Designing a minibinder against the chemotaxis phosphatase CheX-like domain-containing protein of Actinomycetes

Target sequence: MIAAVEPEIGDVYAVVEEVWSTFLGTDEPILPEVAPVDRPQEWTAMTTVGGAWEGAVLVAVTDRLARDVAAAMLALDPADLAPEDVSDALGELVNVIGGNVKSLMPGPSTLSLPLVASGAVPASHQRREVCRLDLSWRRQSLCVSVCVPTGASPDPGPTPDSSTSTSTSEETR

Starting binder sequence: SPPLEVTFEPGGKKITVTIVPRPGVPASDENQKAINNFLEEIFENPEDVDELKKIVKEFIEKEKKQ

In silico complex, binder last:
């Protein structure tokens, strides 16, 4: 039985809500986007989970939302932030979100060092996105993604996973 | 340790990548591999990616020794 190798989207949403309320300590709620939106392209923070479960957690945000997160963490006005304040804050954010996602999945496992990129960042092509949340905070967009490695490798060893080859039938649910 | 910050201009657009060490997040070879794969996904110029991978490797090896 290949059970629960992917987190449930509702559980990931609950993680993000808890992070916003507890870690950021803000009264302003994070909300699902009402209409489809493009993934923000201005900042991406990432961490990976390795071990018994392997995956990646990505947080993509607008520049304004990134600055508002940093300002909340530092108790500063957004206009007073240095660029390193923003990248540090986003690293903290993805570490906290990633740690909670890790806790939803089988262990033992570890997080990687967070990586934060600014500027024009292309979409991921090397991992399969298994969960995507399009959210807003203070009318600014954020996208939280959970990804797993694409496809099985020929090298993984003799485990008899997915031997039933049920390519489409189980997805009719 | 201070964060590693690298700035470059793929296609004329300035991009800054920051790798932030965290006390509760140990550096490892698997973490380095995952970060390198992320870099390959965000940056299209192979020469920029290769140089960043070298810089990241040196940083990760330093963080393993901390």
């Amino acid at each position: 039985m290949i059970a629960a190798v992917e987190p449930e989207i509702g559980d990931v949403y609950a993680v993000v809500e808890e992070v916003w309320s507890t870690f950021l300590g803000t009264d302003e709620p994070i909300l699902p986007e009402v209409a489809p939106v493009d993934r923000p392209q201005e900042w991406t923070a990432m961490t990976t989970v390795g071990g018994a479960w392997e995956g990646a957690v990505l947080v993509a945000v607008t520049d304004r939302l990134a600055r508002d997160v940093a300002a909340a963490m530092l108790a500063l006005d957004p206009a007073d932030l240095a660029p390193e304040d923003v990248s540090d804050a986003l690293g903290e954010l993805v570490n906290v979100i990633g740690g909670n996602v890790k806790s939803l999945m089988p262990g033992p496992s570890t997080l990687s060092l967070p990586l934060v990129a600014s500027g024009a960042v292309p979409a991921s092509h090397q991992r399969r996105e298994v969960c995507r949340l399009d959210l807003s905070w203070r009318r600014q967009s954020l996208c939280v993604s959970v990804c797993v490695p694409t496809g099985a490798s020929p090298d993984p060893g003799p485990t008899p996973d997915s031997s039933t080859s049920t390519s489409t039938s189980e997805e009719t649910r | 340790s201070p964060p590693l910050e690298v700035t470059f201009e793929p296609g004329g657009k300035k991009i800054t990548v920051t790798i932030v060490p965290r006390p509760g997040v140990p550096a490892s070879d698997e973490n380095q591999k995952a970060i390198n794969n992320f870099l390959e996904e965000i940056f299209e110029n192979p020469e920029d990616v290769d140089e960043l991978k070298k810089i990241v490797k040196e940083f990760i090896e330093k963080e393993k020794k901390q």

All structures and binding effects described here were predicted by computation, and none was measured in a laboratory.

Round 1. Predicted binding after the binder mutations N31S, A34V and L52A was about unchanged, so the starting design remained the reference. In the binder's first helix, S31 gave up packing against target S112, while V34 traded target T48 for L115. Position 52 made no lasting target contact in either form.

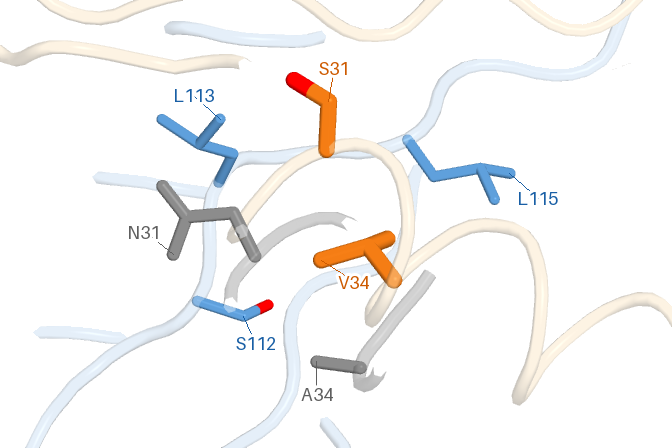
A34V and N31S near target S112, L113 and L115, with old side chains gray, new ones orange and target residues blue. In every panel, a dashed line is a polar contact in that particular model; the description keeps to bonds found in a majority of the models.

Round 2. As a result of I15S and F38T, predicted affinity fell, and both were discarded. Binder F38 had rested against target M46 and L115, whereas I15 only grazed the target. The variant could not be placed reliably, so the loss of a large hydrophobic contact at 38 was a plausible but unproven cause.

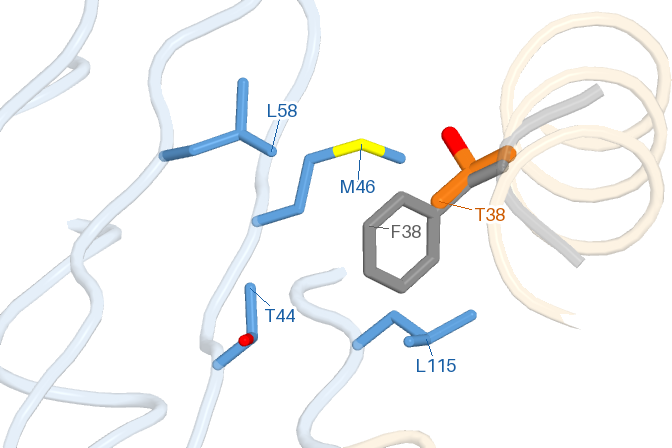
F38T, overlaid on the earlier pose, with target T44, M46, L58 and L115.

Round 3. A27I, E41D and I42V were evaluated together, and the predicted effect on binding was neutral, leaving the reference in place. Binder D41 lost glutamate's contacts with target Q126 but hydrogen-bonded to S124 and formed a salt bridge with R127, perhaps an even exchange. V42 still packed against target P122, while I27 only brushed target L113, where alanine had packed.

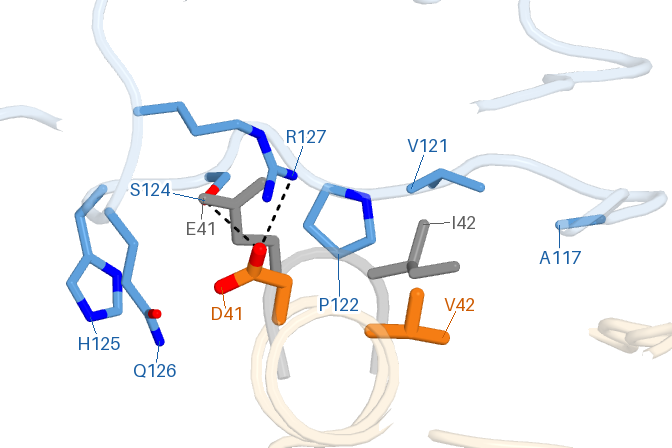
E41D and I42V beside target P122, S124, Q126 and R127.

Round 4. Modelled affinity after T18F, N37Y and E41Y stood about level with that of the reference, which was retained. Binder F18 added packing against target W43 and V116, Y41 reached target L58 and R127, and Y37 made only glancing contacts. However, the binder shifted and its V17, I19 and N31 lost contacts, possibly cancelling the gains.

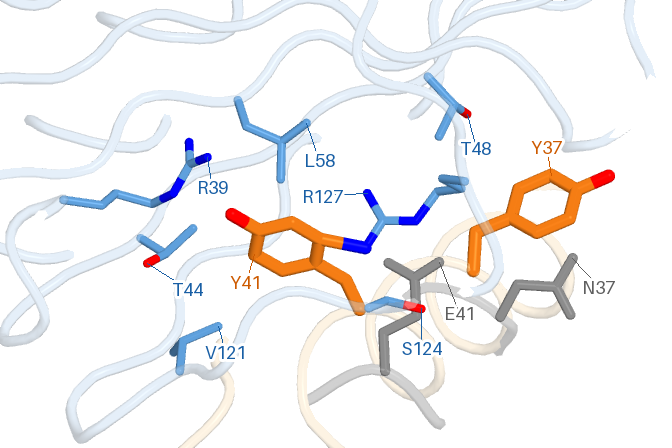
E41Y and N37Y among target T48, L58, S124 and R127.

Round 5. The binder was altered by V20L and I42N. Its predicted grip tightened, and this variant became the reference. Just past the binder's second strand, L20 kept the backbone hydrogen bond to target P114 and added packing there, as a longer side chain can. N42 lay against target V121 instead of P122, and binder E41 gained a salt bridge to target R127. Either mutation could have been responsible.

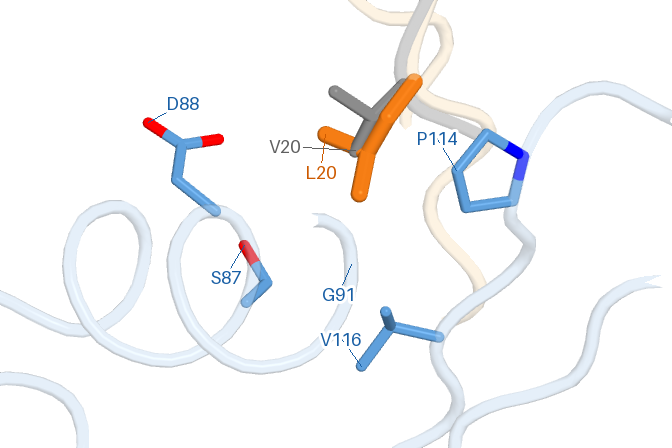
V20L with target D88, G91, P114 and V116.

Round 6. Binding after N31T and F38L was predicted to be reduced, and neither was kept. Binder T31 added a hydrogen bond to the backbone of target L113, but L38 left target M46 and L115 for V121. Together with round 2, this suggested that the hydrophobic patch preferred phenylalanine's broad ring.

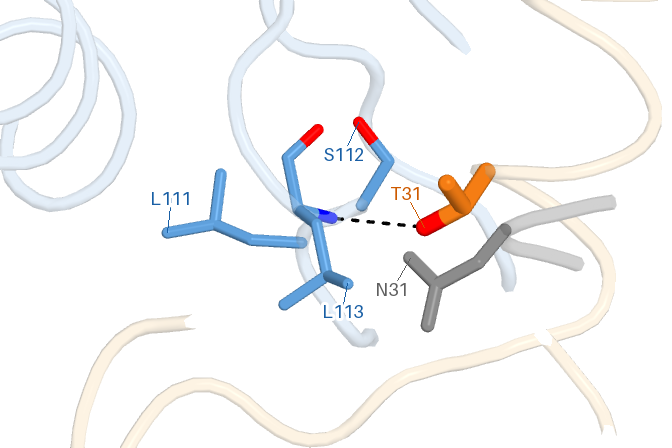
N31T beside target L111, S112 and L113.

Round 7. With K13W, I19W and E41H, much predicted affinity was lost, and the reference stood. Binder K13 had scarcely met the target, but I19 had packed against target L113 and L115, and E41 had bonded to target S124, Q126 and R127. No dependable complex emerged, so crowding by W19 and loss of the charge at 41 remained conjectures.

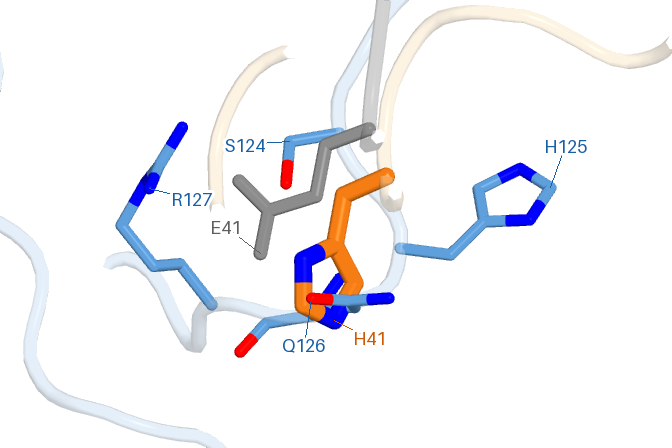
E41H, overlaid on the earlier pose, with target S124, H125, Q126 and R127.

Round 8. E30G, E41F and N45D were assessed next, and the computed verdict was favorable, so all three were carried forward. As the binder shifted, F41 exchanged glutamate's polar bonds for packing against a largely hydrophobic target surface: M46, A56, L58, R127, C147 and V148. E30G removed a negative charge near target E54, which may have eased repulsion. Position 45 stayed out of regular contact.

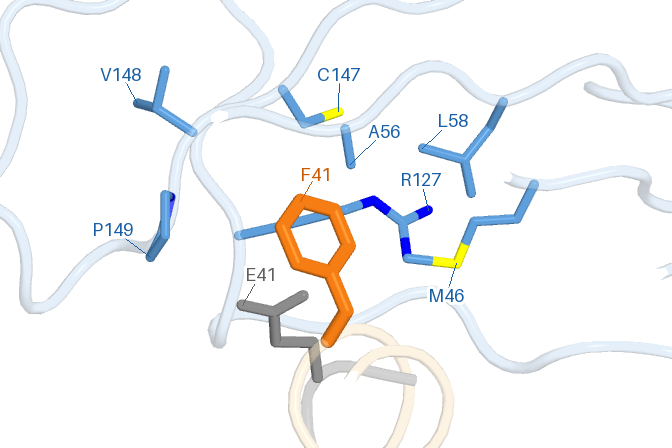
E41F with target M46, A56, L58, R127, C147 and V148.

Round 9. Expected affinity after I19R and E40N stood far below that of the reference, and both were dropped. Binder E40 had only skimmed target Q126, while I19 had sat against target L113 and L115. The variant had no trustworthy placement, but the cost of burying a charge against two leucines offered a likely explanation.

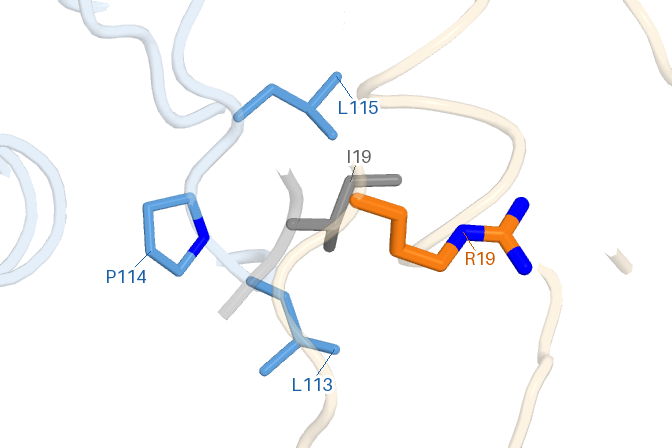
I19R beside target L113, P114 and L115.

Round 10. The binder received V17Y and I35Y. Its modelled grip loosened greatly, and the pair was rejected. Binder V17 had packed against target L115 and A117, and I35 had lightly touched that same leucine. Bulky tyrosines may not have fitted there, although no reliable structure was available to show it.

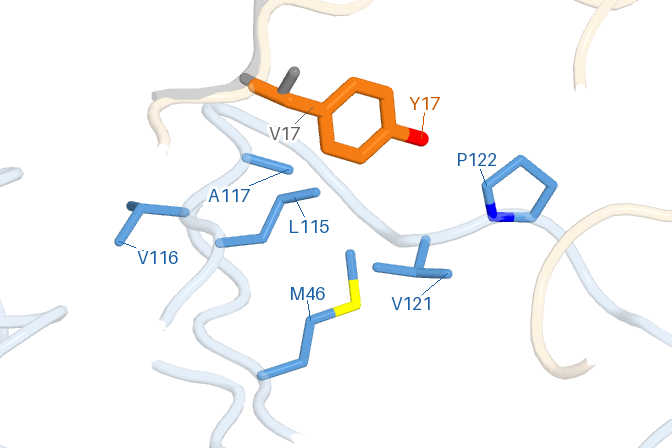
V17Y near target M46, L115, A117 and V121.

Round 11. Predicted binding after P26V and N42L was sharply reduced, leaving the reference unchanged. Binder position 42 moved from target V121 to M46, and binder R22 lost its hydrogen bonds to target N95, L111 and S112. Position 26 had no stable target contact before or after, but its rigid proline may have shaped the loop carrying R22.

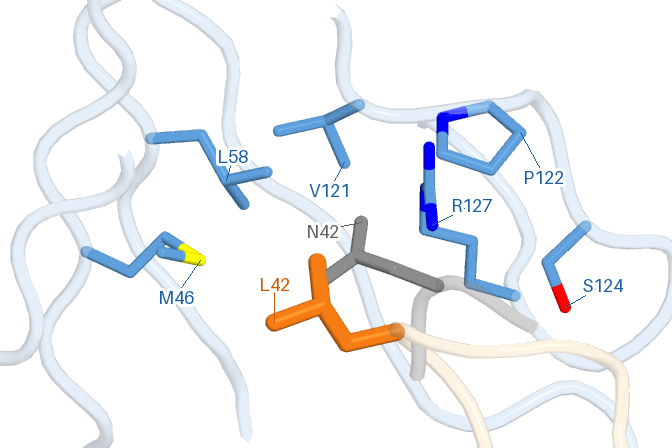
N42L among target M46, V121, P122 and R127.

Round 12. As a result of I19V, D29E and F41L, predicted affinity was gained, giving a new reference. The smaller binder V19 preserved packing against target L113 and L115. L41 kept target M46 and R127, gave up the ring's other contacts, and added P149 and a backbone hydrogen bond to S124. Position 29 remained off the interface. Smaller hydrophobic side chains may have seated better, though no mutation was tested alone.

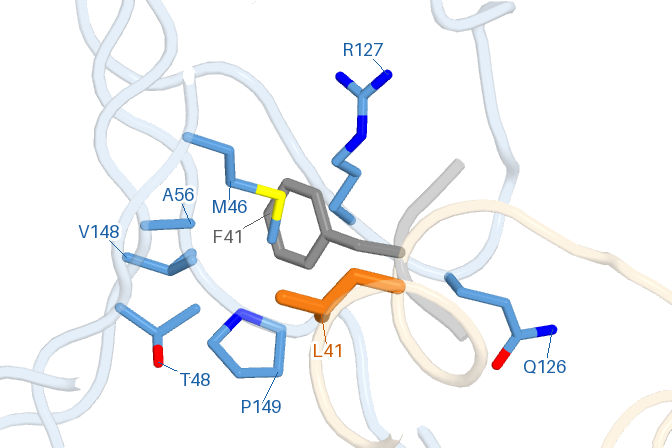
F41L with target M46, A56, R127 and P149.

Round 13. T18W, G30V and L41D were evaluated, and the prediction was strongly unfavorable, so none was kept. Binder W18 spread over target residues including W43, P83 and S87, while V30 made no persistent contact. D41 lost leucine's packing against target M46, R127 and P149, and binder L20 came away from target D88 and G91. The tryptophan's added surface apparently could not offset these losses.

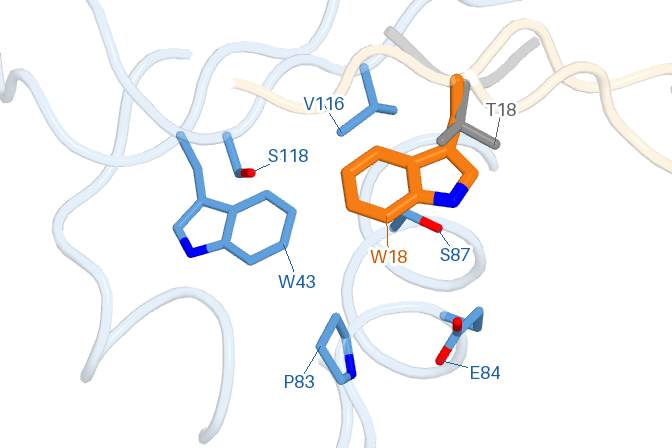
T18W with target W43, P83, S87, V116 and S118.

Round 14. Computed affinity after A34I and E44D stood far below that of the reference, which was retained. Position 34 touched the target only lightly in either form. Binder D44 still packed against target H125 but lacked glutamate's hydrogen bonds to S124 and H125. Binder N37 and L41 also lost contacts, suggesting that the helix had been disturbed.

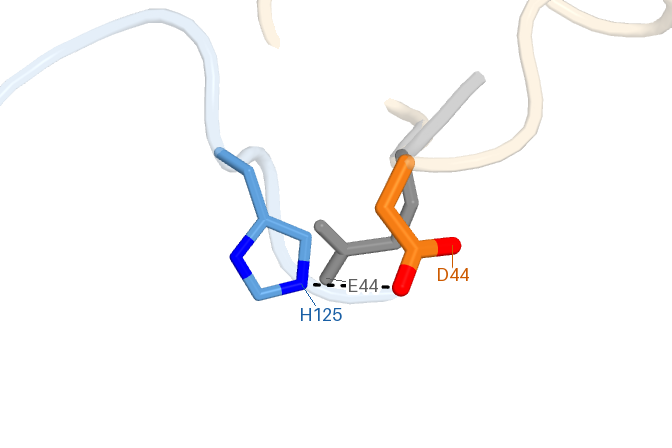
E44D beside target H125.

Round 15. The binder was altered by F38N and E44Q. Its predicted hold weakened greatly, and both were discarded. Binder N38 formed hydrogen bonds to target S112 and the M46 backbone but no longer packed against M46 or V121. Q44 stayed against target S124 and H125 without hydrogen-bonding to them. New polar bonds seemed a poor substitute for what was lost.

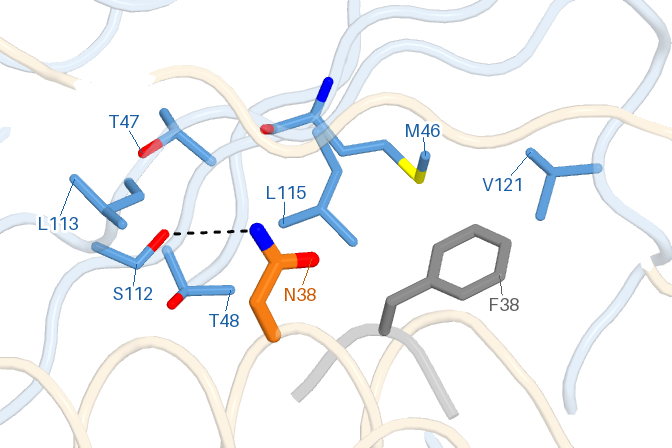
F38N among target M46, T48, S112, L115 and V121.

Round 16. Binding after F8L and E44D was predicted to improve, and both were kept. This time binder D44 retained the hydrogen bonds to target S124 and H125 and added one to Q126. Position 8, in the first strand, had no lasting target contact, so contacts could not explain any contribution from it. The contrast with round 14 pointed toward A34I as the problem there, although E44D was never tested alone.

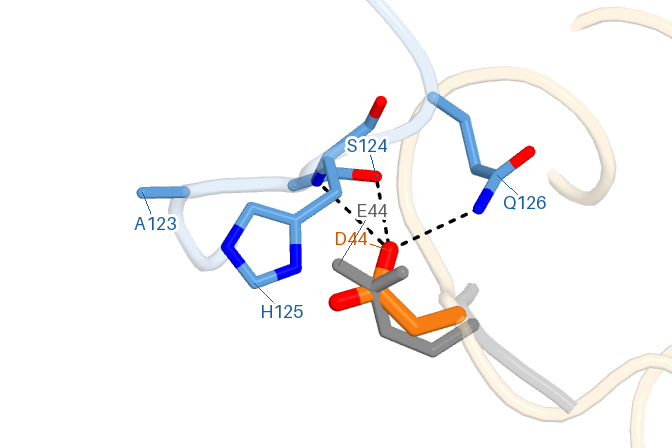
E44D with target A123, S124, H125 and Q126.

The round 16 design was the best overall, with predicted binding far better than at the start. It carried F8L, I19V, V20L, D29E, E30G, E41L, I42N, E44D and N45D.

Final binder sequence: SPPLEVTLEPGGKKITVTVLPRPGVPASEGNQKAINNFLELNFDDPEDVDELKKIVKEFIEKEKKQ

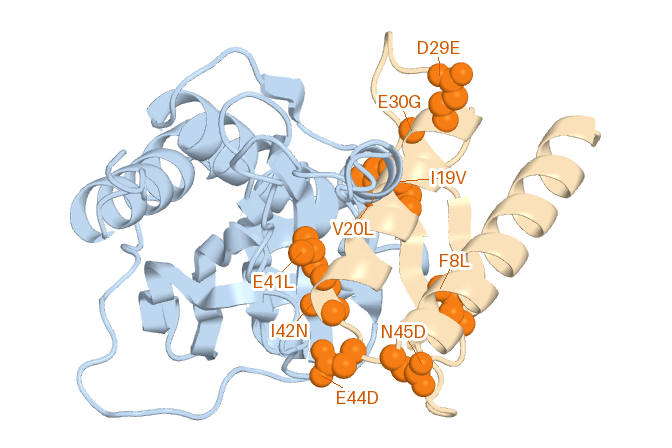
The final complex, with the target pale blue, the binder pale orange and side chains that differ from the start as orange spheres.

The predictions favored a binder strand paired with the target's own, through backbone hydrogen bonds from binder T16, T18 and L20 to target S118, V116 and P114. Compact hydrophobic side chains at binder 17 and 19 covered target L113, L115 and A117. Beyond them, binder L20 packed against target D88 and G91, and R22 hydrogen-bonded to target N95, L111 and S112.

Along the binder helix, the predictions favored phenylalanine at 38 and leucine at 41 around target M46. Polar side chains flanked them: N37 for target T48, N42 for target R127, and an acidic residue at 44 for the target's S124–Q126 loop. The disfavored designs carried bulky residues at binder 17, 19, 34 or 35, a charge at 19, a smaller residue at 38, aspartate in place of L41, or replacements of P26 and N42. Because mutations always came in groups, each of these preferences remained an inference.